Fitting a minibinder to the methyltransferase RsmD

An arginine on a β-strand, with hydrophobic side chains on one side and a charged loop on the other, marks this site on RsmD, a 16S rRNA methyltransferase from Bacillota. The binder has 72 residues and three helices. All structures and binding outcomes here are computational estimates, not measurements.

Target sequence: MRIIAGEAKGHKLKCLKGLTTRPTLDRVREAIFNVLGAKTIDAVVLDLFAGTGALGIEALSRGSKFCLFNDINNKACSIIKENLMHCRLAEKARVFNMNAGSLLGMLEEEPAFSLDIIFLDPPYDKGLYEPVLSKLGISTLLKTNTAVVVESDRNTPLEKSYGKLELVKKSSYGDTLVWYYQPN

Starting binder: RSSALSSEEFIDFMADALAAYFELEREAERSGGKGRELRERARLALDLYNQLKDSMTDEEFIRVLRRFLRRR

Modelled complex:
Amino acid sequence: MRIIAGEAKGHKLKCLKGLTTRPTLDRVREAIFNVLGAKTIDAVVLDLFAGTGALGIEALSRGSKFCLFNDINNKACSIIKENLMHCRLAEKARVFNMNAGSLLGMLEEEPAFSLDIIFLDPPYDKGLYEPVLSKLGISTLLKTNTAVVVESDRNTPLEKSYGKLELVKKSSYGDTLVWYYQPN
Amino acid sequence: RSSALSSEEFIDFMADALAAYFELEREAERSGGKGRELRERARLALDLYNQLKDSMTDEEFIRVLRRFLRRR
Repeated sequence: MRIIAGEAKGHKLKCLKGLTTRPTLDRVREAIFNVLGAKTIDAVVLDLFAGTGALGIEALSRGSKFCLFNDINNKACSIIKENLMHCRLAEKARVFNMNAGSLLGMLEEEPAFSLDIIFLDPPYDKGLYEPVLSKLGISTLLKTNTAVVVESDRNTPLEKSYGKLELVKKSSYGDTLVWYYQPN
Repeated sequence: RSSALSSEEFIDFMADALAAYFELEREAERSGGKGRELRERARLALDLYNQLKDSMTDEEFIRVLRRFLRRR
């Protein structure tokens, strides 16, 4: 997989062994950033289940100000760091290795902190969507224009709202759904 | 006052270093031919930031980030 646009365009990203390559991954990422558009410029981004870091690194490459990357898997965190270094974007990033709920709790401590874009791509069969979206829906991390972008398989039943978050767009790309939420 | 940096002064120093990097980077982008010199100065300012960033706890770094973001 490669960074599609911006400062790091064309850079190859390392992946974890055993990850399945999907033919539409670059196309899904391209479609997401076409929807986000100018929202990526100067954005503070959270890639909460980052994996290889592809979503957060793409945002940084396209002009985001800073990205927080998280993954509970320490091997994934090492891969994210390698990818950031190869893309020359490490200065604009911090990689966390913690439970997603714990990181959200830490970010919500005083003083006030808010995010422009939150990417949410948890493992499909772990029941993580509902608890995380419910927590985000009442979070101080949201501001009026925050975009919460959720990637899921076709069978994941997500709600139209979670607290303040309201579904504003849903897109389908083969086996992948992308859900766009905004606070109301 | 004491010559040793307090925890708050250290956080401010790190936020200042990060802000200085972004300022030099923007100036380099605007300057064309002088951009190489400005990028080298930005790299030197970042060397200390990168070394100290890796020694910080996650909580400390989030405090740095909050201060950096409030500078606008």

Every swap is made in the binder, on the best design so far, called the incumbent.

What happens with I62->S, L65->Y, R66->Y and F68->Y, all in helix 3? The design ranks far worse, with no reliable pose. In the incumbent, I62 and L65 cover the target's F66, L68, F96, M106 and L107, while R66 hydrogen-bonds to target backbone. Disturbing that fit is a plausible cause, but no single swap can be blamed.

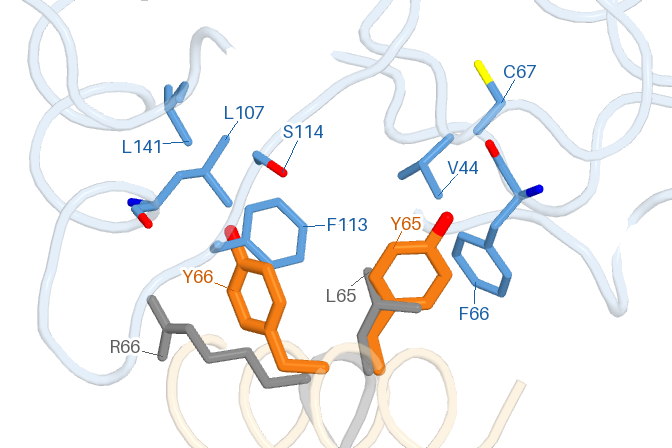
R66->Y and L65->Y, overlaid on the earlier pose near target V44, F66, L107 and F113, with old side chains gray, new ones orange and target residues blue. Here and below, any dashes link polar atoms that lie close in one sampled model; the text goes by what most predictions agree on, which may be fewer bonds.

How does Y49->F in helix 2 fare? It ranks better and becomes the incumbent. The tyrosine only grazes the target's E91, whereas phenylalanine rests against it, and binder N50 gains a hydrogen bond to that glutamate. Losing the hydroxyl may let the helix settle closer.

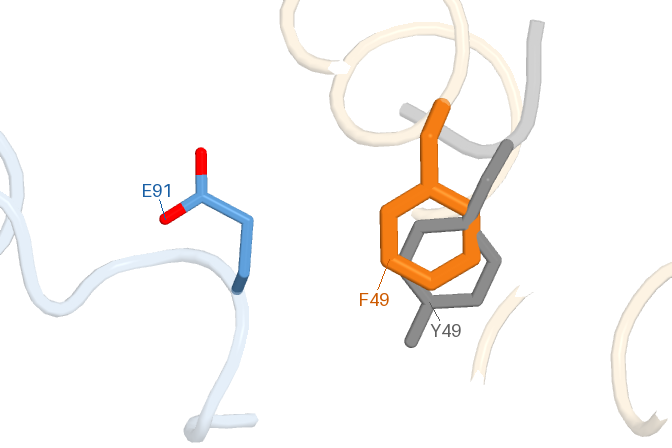
Y49->F beside target E91.

What does F22->L do in helix 1? The ranking hardly moves, and F22 stays. Both side chains lie against the target's K65 and K92, so the lysines' hydrocarbon stems seem not to need an aromatic partner.

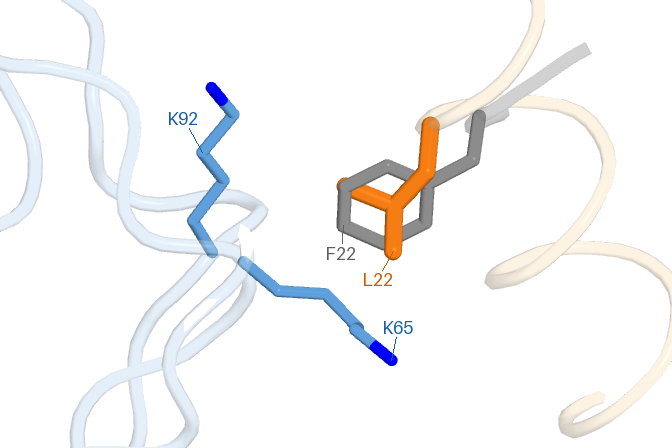
F22->L with target K65 and K92.

What about F61->D, I62->L, L65->E and L69->N in helix 3? Together they are expected to hurt badly, and no dependable pose emerges. The original residues cover hydrophobic target side chains, including V44, F66, F96 and F113. Burying two acids and an amide there would probably be costly.

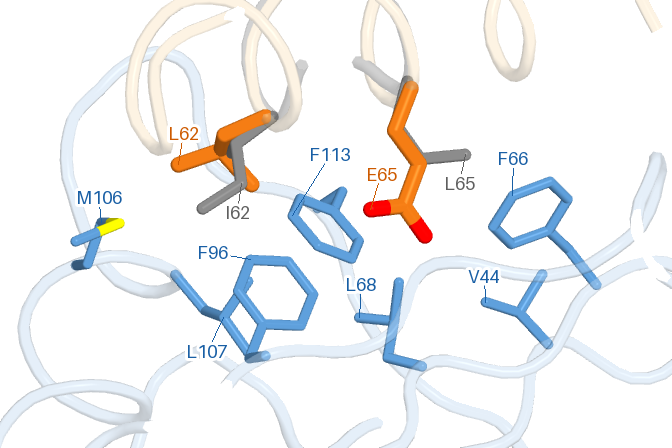
I62->L and L65->E, overlaid on the earlier pose near target F66, L68, F96 and F113.

How does K53->Y in helix 2 compare? It ranks far worse. The lysine hydrogen-bonds to the backbone of target A90 and A93. Tyrosine keeps the A93 bond and leans on target R94, but loses A90, and helix 1 gives up several contacts. A slender amine probably suits these backbone oxygens better than a ring.

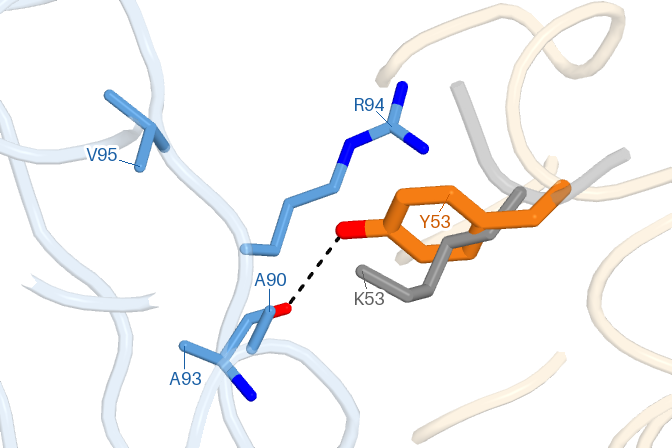
K53->Y with target A90, A93, R94 and V95.

What follows from K53->V, T57->W, E59->I and R66->L, spread from helix 2 to helix 3? This design ranks far below the incumbent, and its placement is uncertain. Valine and leucine cannot make the side-chain hydrogen bonds that K53 and R66 offer the target backbone, a likely cost, though the four effects cannot be separated.

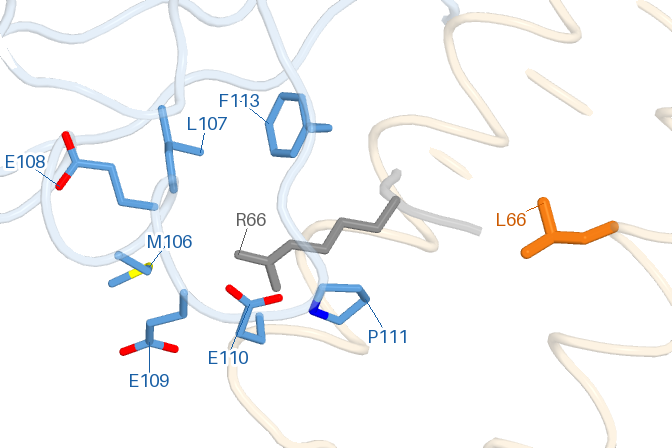
R66->L, overlaid on the earlier pose beside target residues M106 to P111 and F113.

What is the effect of K53->E? It is expected to hurt greatly. Glutamate forms a salt bridge with target R94 but loses the bonds to A90 and A93, since a carboxylate cannot donate to backbone oxygens. The new charge pair apparently falls well short of replacing them.

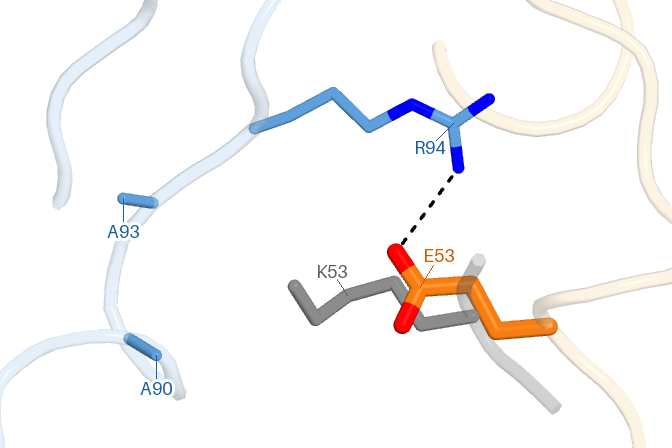
K53->E with target A90, A93 and R94.

Where do L18->H, F49->V, D58->W and E59->M, across all three helices, leave the design? It ranks far worse. The binder shifts, with H18 leaving target F66 and V49 losing steady contact. W58 reaches more hydrophobic surface but forfeits the aspartate's salt bridge to target R94. The new contacts seem not to make up for the original arrangement.

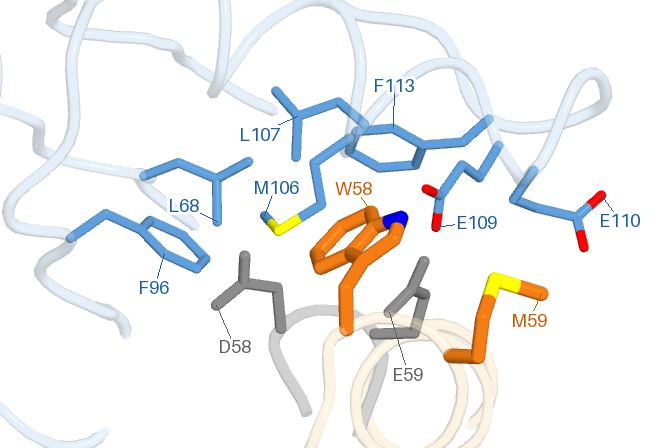
D58->W and E59->M near target F96, M106, E109 and E110, with the old binder overlaid on the new pose.

How do F22->Y in helix 1 and E59->Y, R66->V and R70->E in helix 3 perform? The combination ranks worse. Y22 and Y59 add hydrogen bonds to target K65 and E110, but V66 loses the arginine's bonds to the backbone of target M106, L107, E109 and P111. E70 also loses the packing on target P111. These losses may outweigh the gains.

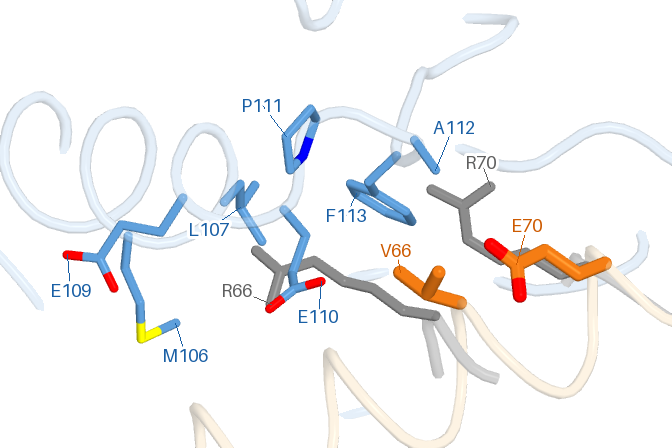
R66->V and R70->E near target M106, E109, E110, P111 and A112.

What comes of L46->A in helix 2? It is expected to help, and is carried forward. Leucine only brushes target E91, while alanine packs against it. Binder Y21 gains a hydrogen bond to E91 as N50 loses one, and binder R43 reaches the backbone of target R88. The smaller side chain may let the loop nestle in.

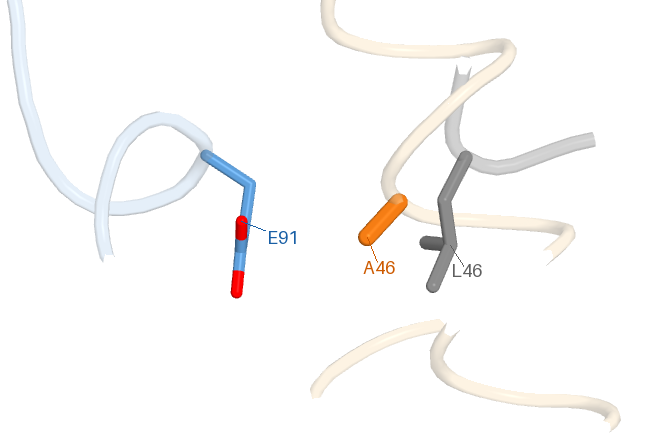
L46->A beside target E91.

And A20->E in helix 1? The ranking is essentially unchanged, so A20 remains. Neither residue has lasting contact with the target, which probably explains the indifference.

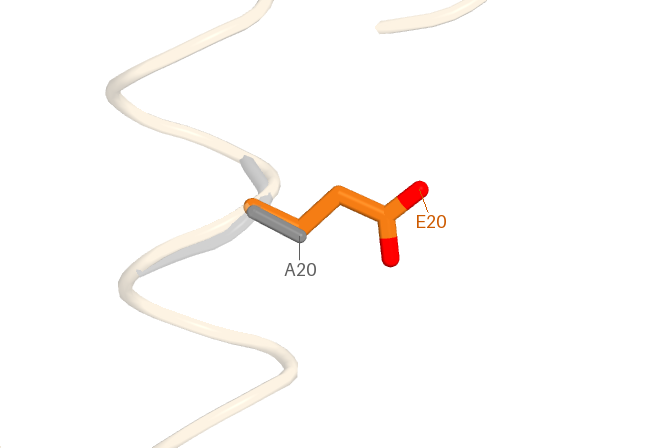
A20->E, with no target residue near enough to draw.

What do E40->R and A45->V in helix 2, E59->R in helix 3 and R72->Q at the C-terminus do together? The design ranks better and takes over as incumbent. R59 keeps contact with target M106 and adds a salt bridge to E109. Q72 hydrogen-bonds to target K65, giving up the arginine's bonds to D42 and D116 but also its nearness to the positive K65 and K143. Positions 40 and 45 make no steady contact. Better charge matching is plausible, though no swap earns the credit alone.

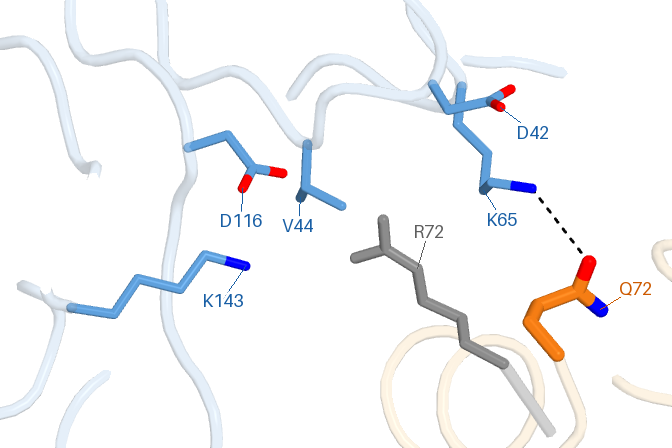
R72->Q with target D42, V44, K65, D116 and K143.

What does D16->N in helix 1 bring? No real change is predicted, and the incumbent stands. Aspartate and asparagine both stay clear of the target, so the charge appears to matter little.

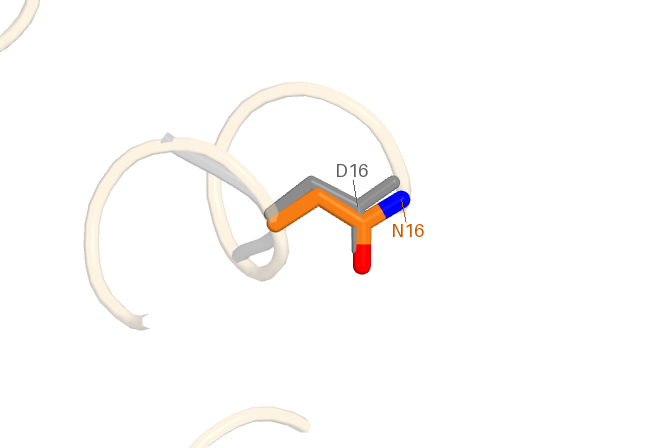
D16->N, with no target residue within drawing range.

How about R63->K in helix 3? It ranks about level and is not kept. Both residues are positive, and both only skim target E110.

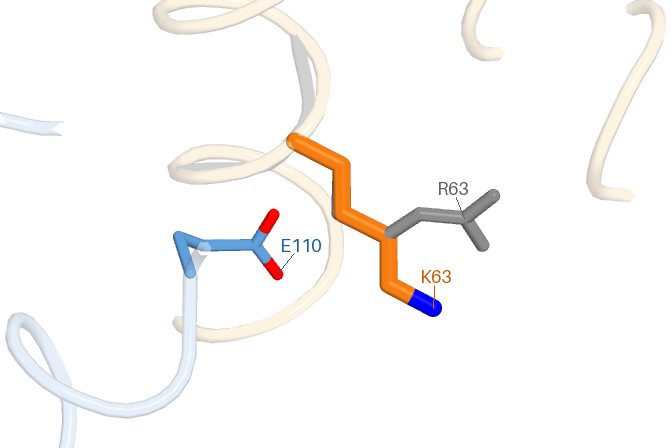
R63->K beside target E110.

What is the result of L18->E, F49->H, F61->W and R63->Y, touching all three helices? They are expected to hurt severely, and the pose is unreliable. In the incumbent, L18 and F61 both meet target F66, and F49 lies on target E91. An acid and a bulkier ring beside F66 could be to blame, but neither is tested alone.

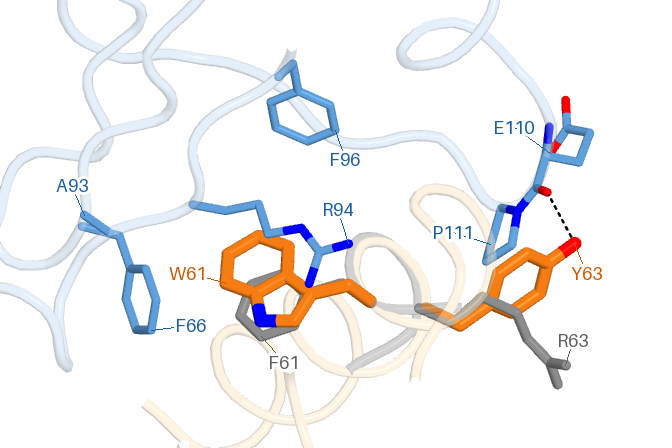
F61->W and R63->Y near target F66, R94, F96 and E110.

How does F22->Y fare by itself? It ranks about the same, so phenylalanine is retained. Tyrosine keeps the packing on target K65 and K92 and adds a hydrogen bond to the K65 backbone, with no evident benefit. This suggests that the other swaps caused the decline when it appeared in a group.

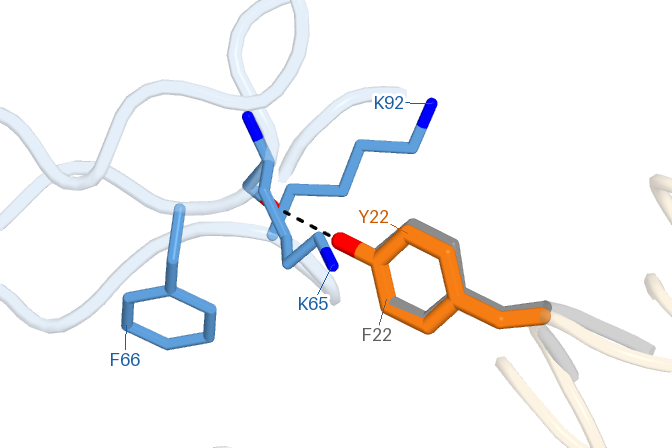
F22->Y with target K65, F66 and K92.

What does A46->G do in helix 2? It makes little difference to the ranking, and alanine stays. Glycine scarcely reaches target E91, and binder Y21 and R43 lose their bonds to that residue. These losses do not explain the level result, though both small residues avoid leucine's bulk.

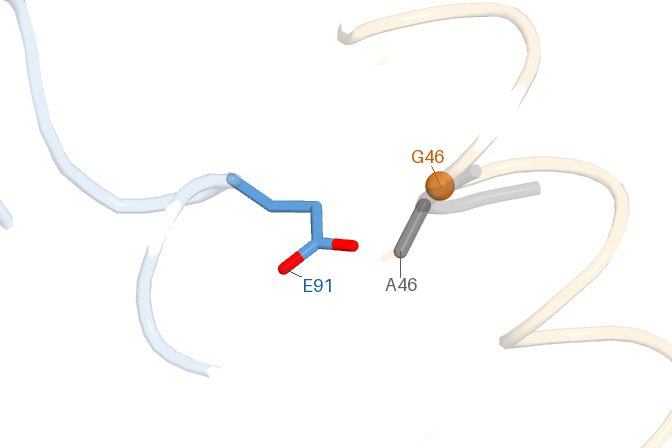
A46->G beside target E91.

What happens with L18->M in helix 1 and R59->Q, F61->Y and F68->L in helix 3? The design ranks much worse. M18 still meets target F66 and L68 moves onto it from target K65, but Y61 loses that contact, and Q59 lacks the salt bridge to target E109. Each swap looks mild, yet together they seem to unsettle the fit.

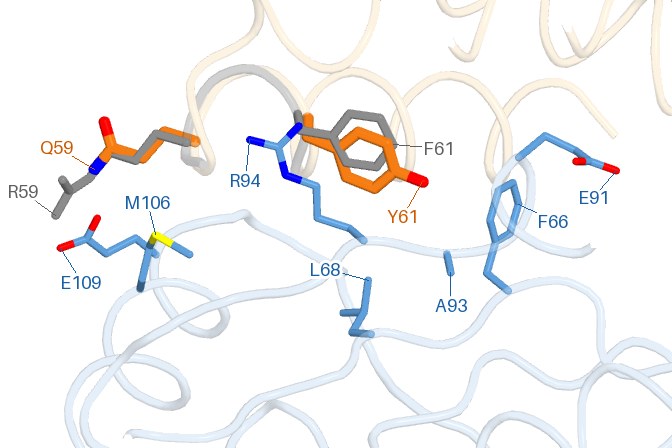
F61->Y and R59->Q near target F66, R94, M106 and E109.

The best design overall carries Y49->F, L46->A, E40->R, A45->V, E59->R and R72->Q. It ranks far better than the start, with a confidently predicted interface.

Final binder: RSSALSSEEFIDFMADALAAYFELEREAERSGGKGRELRRRARLVADLFNQLKDSMTDREFIRVLRRFLRRQ

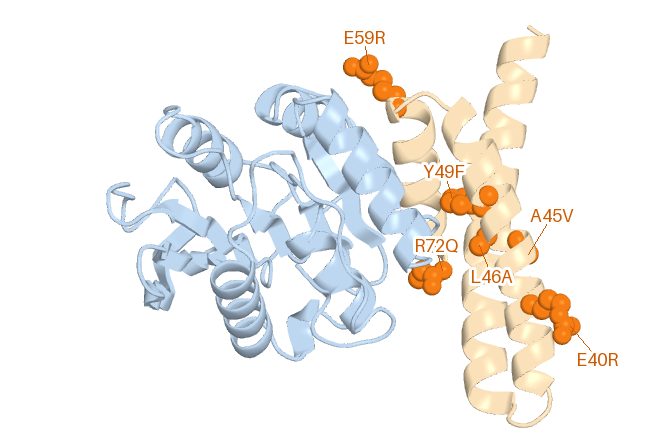
The final complex, with the target pale blue, the binder pale orange and side chains that differ from the start as orange spheres.

The predictions favor a hydrophobic binder face, made of L18, F61, I62, L65 and L69, over the target's V44, F66, L68, F96, M106, L107 and F113. Designs that put charged or polar groups there rank far worse, although all involve several swaps. The clearest single preference is lysine at binder position 53, bonding to the backbone of target A90 and A93; tyrosine and glutamate are best avoided. Around target E91, the predictions favor a small residue at binder position 46 and phenylalanine over tyrosine at 49.

With less certainty, they favor binder D58 opposite target R94, R59 and R66 by target E109 to P111, and a neutral Q72 near target K65. Binder position 22 accepts phenylalanine, leucine or tyrosine, and positions 16, 20 and 63 tolerate the swaps tried. Above all, the predictions argue against trading the hydrophobic fit or the backbone hydrogen bonds for new contacts elsewhere.